Mutating a nanobody against a DUF7448 domain-containing protein

Target, a DUF7448 domain-containing protein (possibly a single domain of it): MRRNRMYRWHNDDFEFEGLVGKTFTRVDKKGSDELVFYDTDGEIYVMYHEQDCCESVYIEDIDGDLEDLLHSPVLMAEEVRQEGKDSDWGTSTWTFYKIATIKGTVTLRWLGESNGYYSESVDFVRVTNEDDKRSYQENN

Starting nanobody: QLQLVESGGGLVQAGGSMRLSCAASGSLIGYVVGWHRQAPGKQRELVAAILNGIIYYDDSVKGRFTISRDNTKNTVYLQMNSLKVEDTAVYYCARIDLGFGLTYYWGQGTQVTVSS

Backbone model:
């Protein structure tokens, strides 16, 4: 079954730093649009952007190996946001996530760009809605 | 300057037990400490690590090895039970600083030899 778009307000906003101590069994990258984290307790966390209109928010780069995040507890998880360059054409925002296990460190870099009127932020949620959760669980 | 000193290694028969200690010259609170081992002709491999209450074990030692920390003595322990010949290696303690990558501050190592 194809996964449908999730609504952020149907699920719980989650602080990225709250991943410390969790052990993932699977981390999926869906193009440049989404990262999905599955933990050993059956919880699912999704990093994405809830689209408003006309902004562009996407994974611009991943430094490190996502496989290093599996089967070992997270020891560090940090989020840092930085405004990018403004221009006559719009604004931009960089969002960095640093996450590490004893196997390695991964840095995720998101770029958000807009005309200045739309969100450039990255959303991070714990999936609590049962339909959404089932959809992510079936997307093996 | 941080110094890490391993002790407790030696010769033990297969099926036996041994406890390694890693004494630090400074506080280990808030730092990741790992035990690694290097068998002859092999690369150094992580065995176990501890950060506060968060613990990792390599699959090859789960259920047999236990890592623990005594913060009042700045010491980390590795209790090794049900030892096998393949556990024979030099065991190293390391403080591991998390950053863009992992930075290791190694001890001198202690030899563990498991005889059949």
């Amino acid at each position: 079954m194809r996964r449908n778009r999730m609504y952020r307000w149907h699920n719980d906003d989650f602080e990225f730093e709250g991943l410390v101590g969790k052990t993932f069994t699977r981390v999926d990258k869906k193009g440049s649009d989404e990262l999905v984290f599955y933990d050993t307790d059956g919880e699912i966390y999704v990093m994405y952007h809830e689209q408003d209109c006309c902004e562009s928010v996407y994974i611009e780069d991943i430094d490190g190996d996502l496989e290093d995040l599996l089967h070992s507890p997270v020891l560090m998880a940090e989020e840092v946001r930085q405004e990018g360059k403004d221009s006559d054409w719009g604004t931009s925002t960089w969002t960095f996530y640093k996450i590490a296990t004893i196997k390695g460190t991964v840095t995720l870099r998101w770029l958000g760009e807009s005309n200045g009127y739309y969100s450039e932020s990255v959303d991070f949620v714990r999936v609590t809605n049962e339909d959404d959760k089932r959809s992510y669980q079936e997307n093996n | 300057q941080l110094q890490l000193v391993e002790s407790g290694g030696g010769l033990v028969q297969a099926g036996g037990s041994m406890r390694l200690s890693c004494a630090a010259s400074g506080s280990l609170i808030g730092y990741v400490v790992g035990w690694h081992r290097q068998a002859p002709g092999k690369q150094r491999e992580l065995v176990a690590a501890i950060l506060n209450g968060i613990i990792y074990y390599d699959d090859s030692v789960k259920g047999r090895f236990t890592i623990s920390r005594d913060n009042t003595k700045n010491t980390v322990y590795l209790q090794m039970n049900s030892l096998k010949v393949e556990d024979t290696a030099v065991y190293y303690c390391a403080r591991i600083d998390l950053g863009f990558g992992l930075t290791y501050y190694w001890g001198q190592g202690t030899q563990v030899t498991v005889s059949s």

The site combined strand residues of the target, including Leu75 and Met76, with loops around Gly21, Pro73 and Ile102. Target Leu75 was covered by the nanobody's Val32, Leu51, Ile54 and Leu98, and target Ile102 by the nanobody's Leu46, Ala49, Tyr56, Ile96 and Leu102. Numbering runs sequentially along each chain, not by an antibody scheme, and all mutations were in the nanobody. Every structure and binding effect here was computed, and none was measured. Each design was made from, and compared with, the best one so far, called the working design.

Ile54 to Tyr, in CDR2, scored far below the starting nanobody. The isoleucine had rested against target Gly21, Pro73 and Leu75, whereas the mutant could not be placed reliably on the target. The ring was probably too large for that spot.

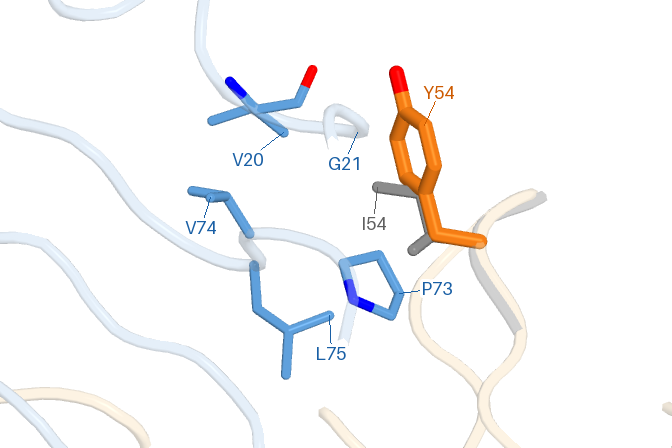
Ile54 to Tyr laid onto the earlier pose, with the old side chain gray, the new one orange, and target residues including Gly21, Pro73 and Leu75 blue. The close-ups each come from a single predicted structure, whose polar contacts are dashed; the text counts only contacts that most of the models share.

Val32 to Arg, in CDR1, was predicted to be severely damaging. Valine had touched target Leu75, and with arginine no dependable binding mode emerged. A long, charged side chain is likely a poor partner for that nonpolar surface.

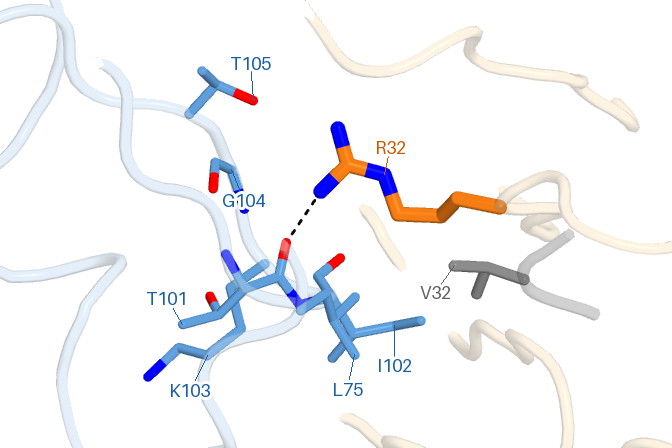
Val32 to Arg, with target Leu75 and Thr101 through Thr105.

Ile55 to Thr, in CDR2, scored about level with the starting nanobody and was not kept. Either residue only grazed target Pro73, which may explain the tolerance. Elsewhere, nanobody Ile54 gained contact with target Val20, and nanobody Leu98 with target Ala100, to no evident benefit.

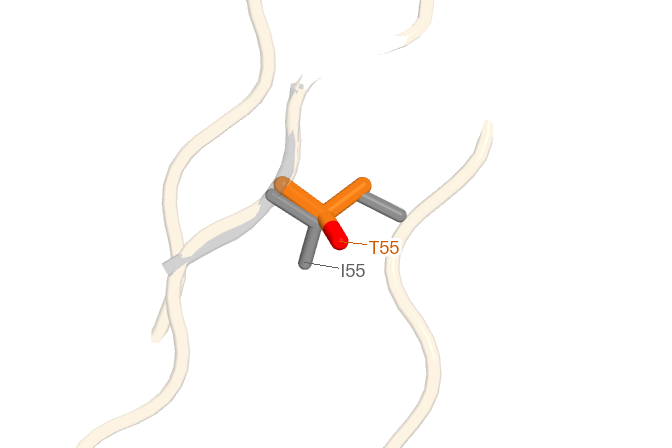
Ile55 to Thr, with no target residue near enough to draw.

Val32 to Trp was predicted to destabilize the complex greatly. In place of valine's fit against target Leu75, there was no convincing arrangement of the two proteins. Tryptophan is largely nonpolar, so size may have been the problem it shared with arginine.

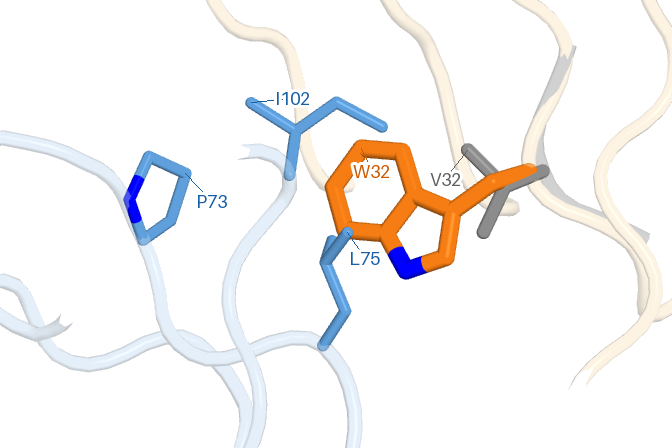
Val32 to Trp laid onto the earlier pose, with target Pro73, Leu75 and Ile102.

Tyr31 to Glu, in CDR1, scored above the starting nanobody and became the working design. Neither side chain made lasting contact with the target. Nanobody Ile54 and Leu98 picked up target Val20 and Ala100, respectively, but the same had happened with Thr55 without any gain, so the contacts do not explain this result.

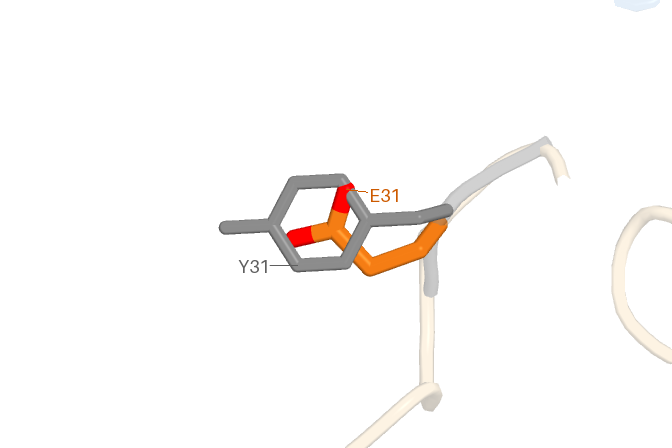
Tyr31 to Glu, with no target residue within drawing range.

Phe100 to Met, in CDR3, was predicted to be tolerated, with no advantage, and was not carried forward. Neither residue engaged the target steadily, consistent with a position that contributes little to the interface.

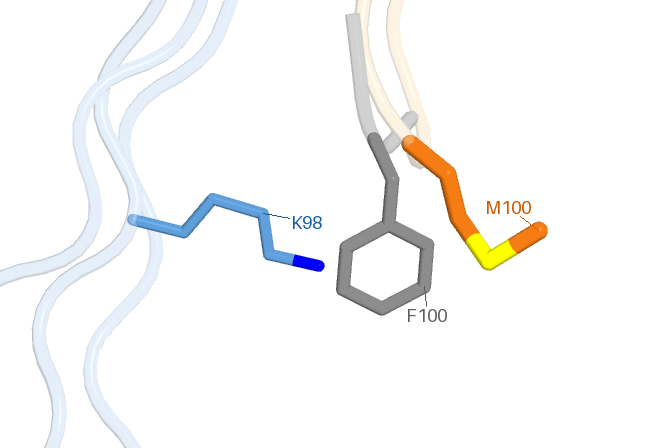
Phe100 to Met, with target Lys98.

Gly99 to Asn, also in CDR3, was predicted to stabilize the complex and joined Glu31 in the working design. Glycine had only brushed target Lys98, while asparagine formed a hydrogen bond with it involving the backbone. That bond may account for the gain, and replacing a flexible glycine may also have steadied the loop.

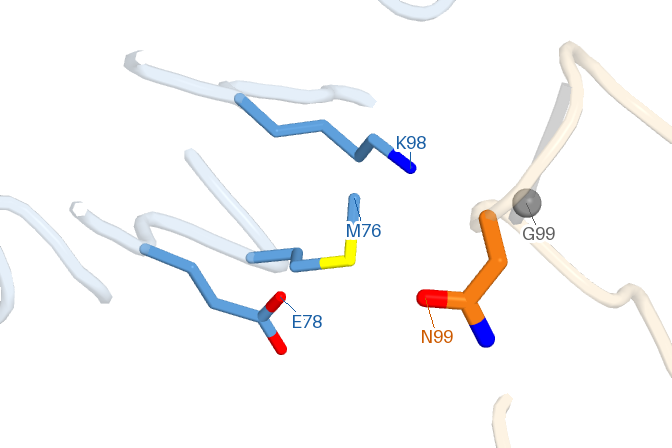
Gly99 to Asn, with target Met76, Glu78 and Lys98.

Gly101 to Tyr, further along CDR3, scored below the working design. Like glycine, tyrosine only skimmed target Thr105, so the ring added no real packing. The link from nanobody Asn99 to target Lys98 switched from a backbone hydrogen bond to another kind, hinting that the loop had shifted.

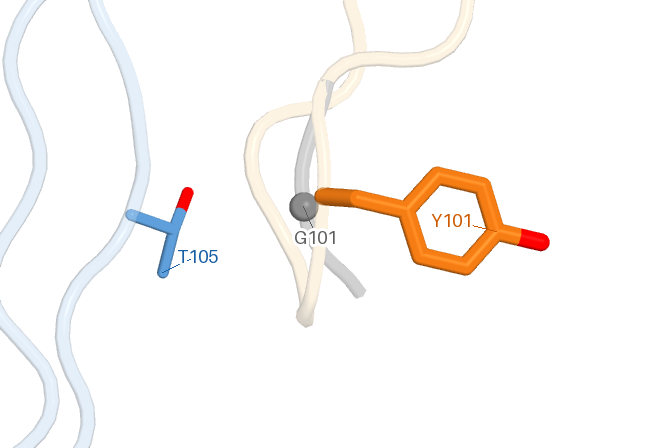
Gly101 to Tyr, with target Thr105.

Gly101 to Glu was predicted to be damaging. The faint contact with target Thr105 disappeared, and nothing replaced it. Since both an aromatic and an acidic residue fared worse, the loop may need glycine's small size or backbone freedom here.

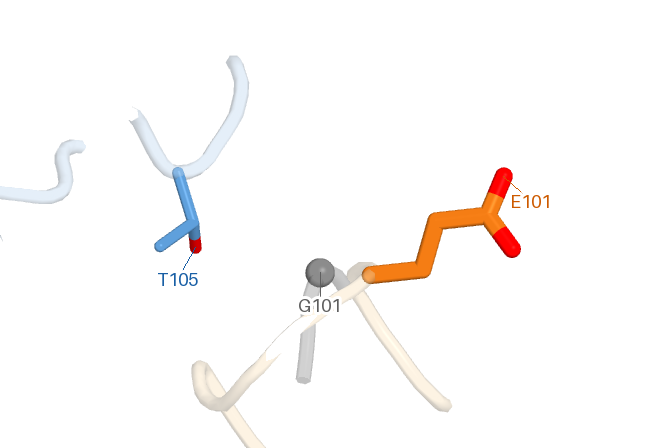
Gly101 to Glu, with target Thr105.

Leu98 to Phe, in CDR3, scored below the working design. Leucine had nestled against target Leu75, Met76 and Ala100 and made a backbone hydrogen bond to target Thr105. Phenylalanine kept all of these, but nanobody Ala49, Ile54 and Tyr56 lost their respective contacts with target Ile102, Leu75 and Ser72. The larger ring may have fitted at the cost of nudging the rest of the nanobody out of place.

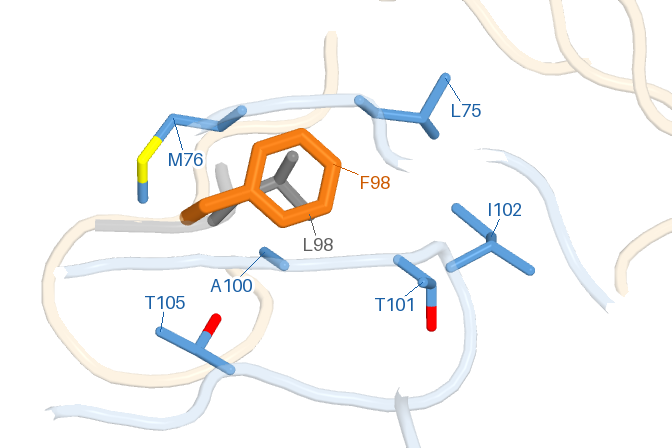
Leu98 to Phe, with target residues including Leu75, Met76, Ala100 and Thr105.

Ile54 to Tyr, tried again with Glu31 and Asn99 present, was predicted to be strongly destabilizing. This time tyrosine settled against target Val20 and Gly21 but gave up isoleucine's contacts with target Pro73 and Leu75. Nanobody Tyr56 also came away from that proline. The ring apparently could not occupy the space that suited a compact, branched side chain.

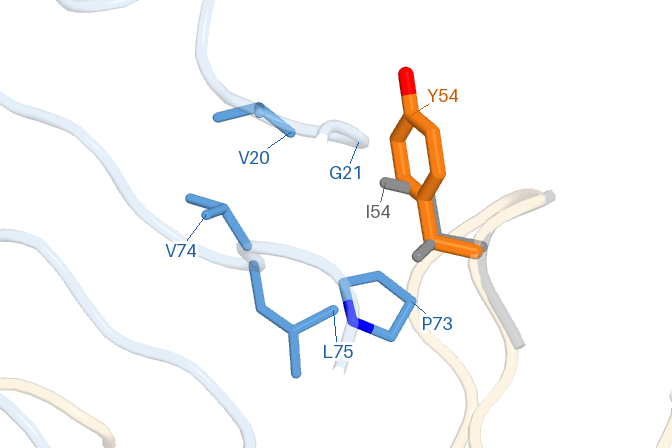
Ile54 to Tyr, with target Val20, Gly21, Pro73, Val74 and Leu75.

With Leu102 to Trp, in CDR3, the nanobody scored far below the working design. Leucine had lain along target Lys103 and Gly104. Tryptophan kept those contacts, reached target Thr101 and Ile102, and hydrogen-bonded to target Thr105, but the backbone bond between nanobody Asn99 and target Lys98 was lost. Making room for the indole may have distorted CDR3, costing more than the added contacts returned.

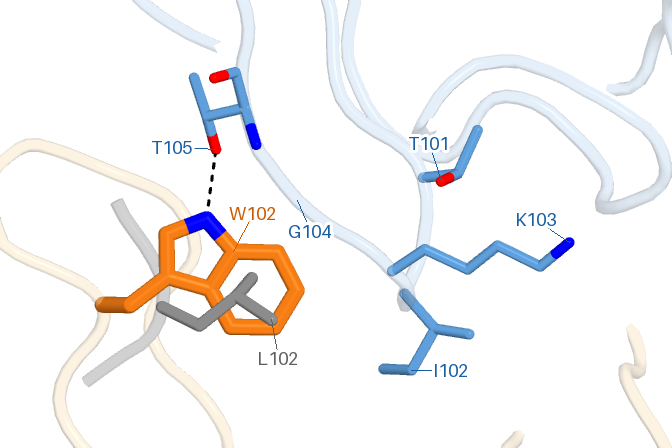
Leu102 to Trp, with target Thr101 through Thr105.

Leu98 to Asn was predicted to be highly damaging, and it yielded no trustworthy model of the complex. Asparagine is close to leucine in size but polar, which suggests that target Leu75, Met76 and Ala100 need a hydrophobic partner.

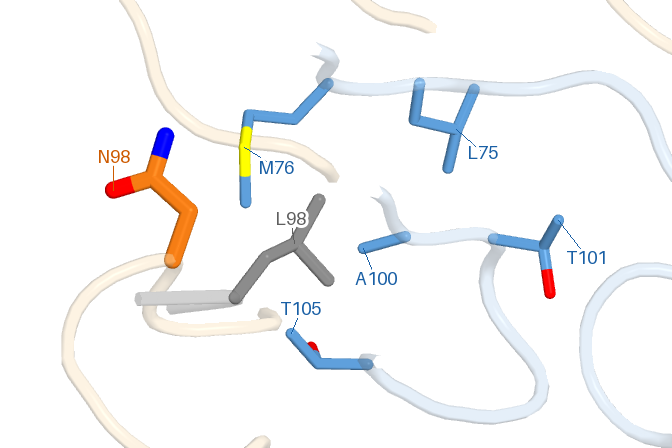
Leu98 to Asn, with target Leu75, Met76, Ala100, Thr101 and Thr105.

Leu98 to Gly scored far below the working design and left the nanobody's placement uncertain. Removing the side chain presumably uncovered the same nonpolar patch and loosened the loop as well.

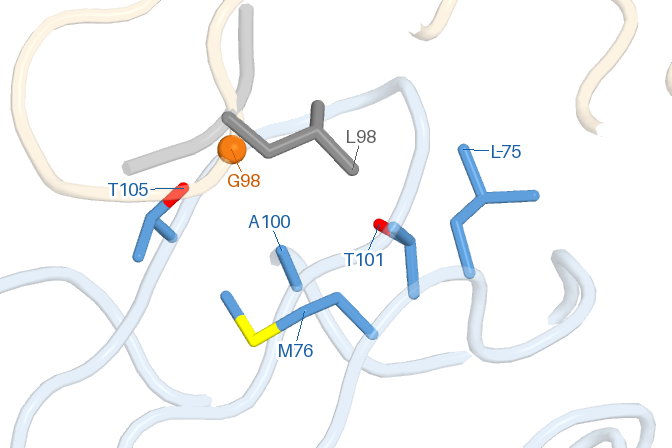
Leu98 to Gly, with target Leu75, Met76, Ala100, Thr101 and Thr105.

Tyr56 to Glu, in CDR2, was predicted to be advantageous and was added to the working design. Tyrosine had leaned on target Ser72, Pro73 and Ile102. Glutamate let go of the isoleucine, stayed against the serine and proline, and formed a hydrogen bond to the serine. A polar partner for this target loop seems to have been worth more than the ring's wider reach.

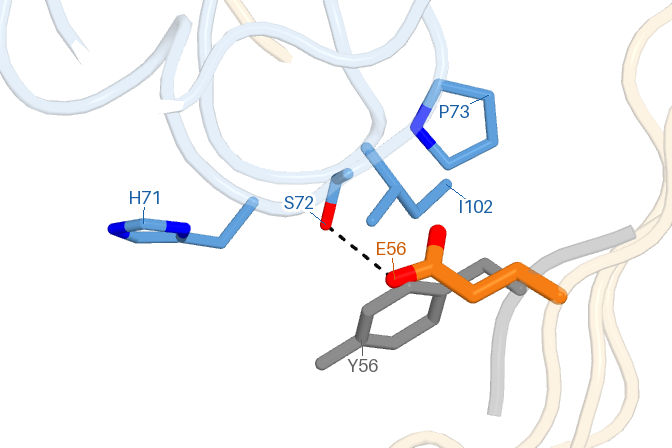
Tyr56 to Glu, with target His71, Ser72, Pro73 and Ile102.

Leu98 to Tyr was predicted to destabilize the complex severely, and no reliable bound structure was found. Tyrosine has the bulk of phenylalanine plus a hydroxyl, which would probably be costly to bury where leucine had met target Leu75, Met76 and Ala100.

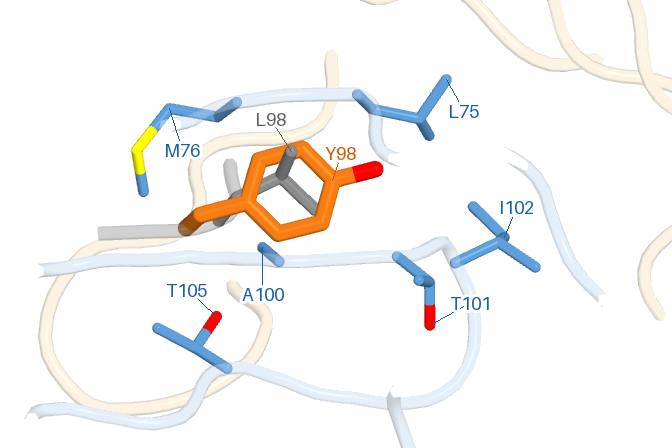
Leu98 to Tyr, with target residues including Leu75, Met76, Ala100 and Ile102.

Leu98 to Pro scored far below the working design. Proline retained the contact with target Met76 and the backbone hydrogen bond to target Thr105, but no longer reached target Leu75 or Ala100. The backbone bond was apparently not enough without leucine's fuller coverage of the patch.

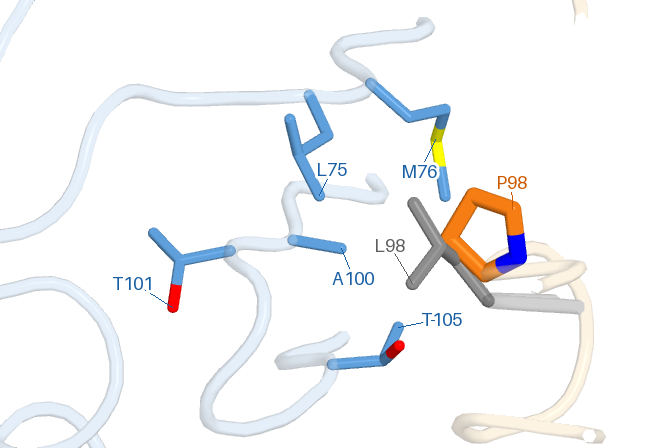
Leu98 to Pro, with target Leu75, Met76, Ala100, Thr101 and Thr105.

The best design overall carried Tyr31 to Glu, Tyr56 to Glu and Gly99 to Asn. It scored far above the starting nanobody, and its interface was predicted with confidence.

Final nanobody: QLQLVESGGGLVQAGGSMRLSCAASGSLIGEVVGWHRQAPGKQRELVAAILNGIIEYDDSVKGRFTISRDNTKNTVYLQMNSLKVEDTAVYYCARIDLNFGLTYYWGQGTQVTVSS

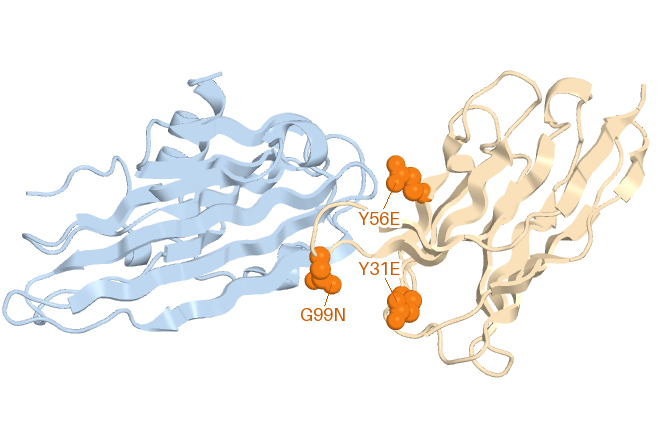
The whole final complex, with the target pale blue, the nanobody pale orange and the mutated side chains as orange spheres.

Against this target, the predictions favor an aliphatic core with polar contacts around it. Nanobody Val32, Leu51, Ile54 and Leu98 covered target Leu75, while nanobody Leu46, Ile96 and Leu102 covered target Ile102, although positions 46, 51 and 96 were never varied. In the nanobody, leucine was preferred to every alternative tried at 98, as were valine at 32, isoleucine at 54, glycine at 101 and leucine at 102. The favored polar residues were Glu56, bonding to target Ser72, and Asn99, bonding to target Lys98, along with Glu31, whose benefit remained unexplained. The predictions argue against aromatic replacements in the core, even ones that add contacts, and against arginine at 32 or a polar or shortened side chain at 98.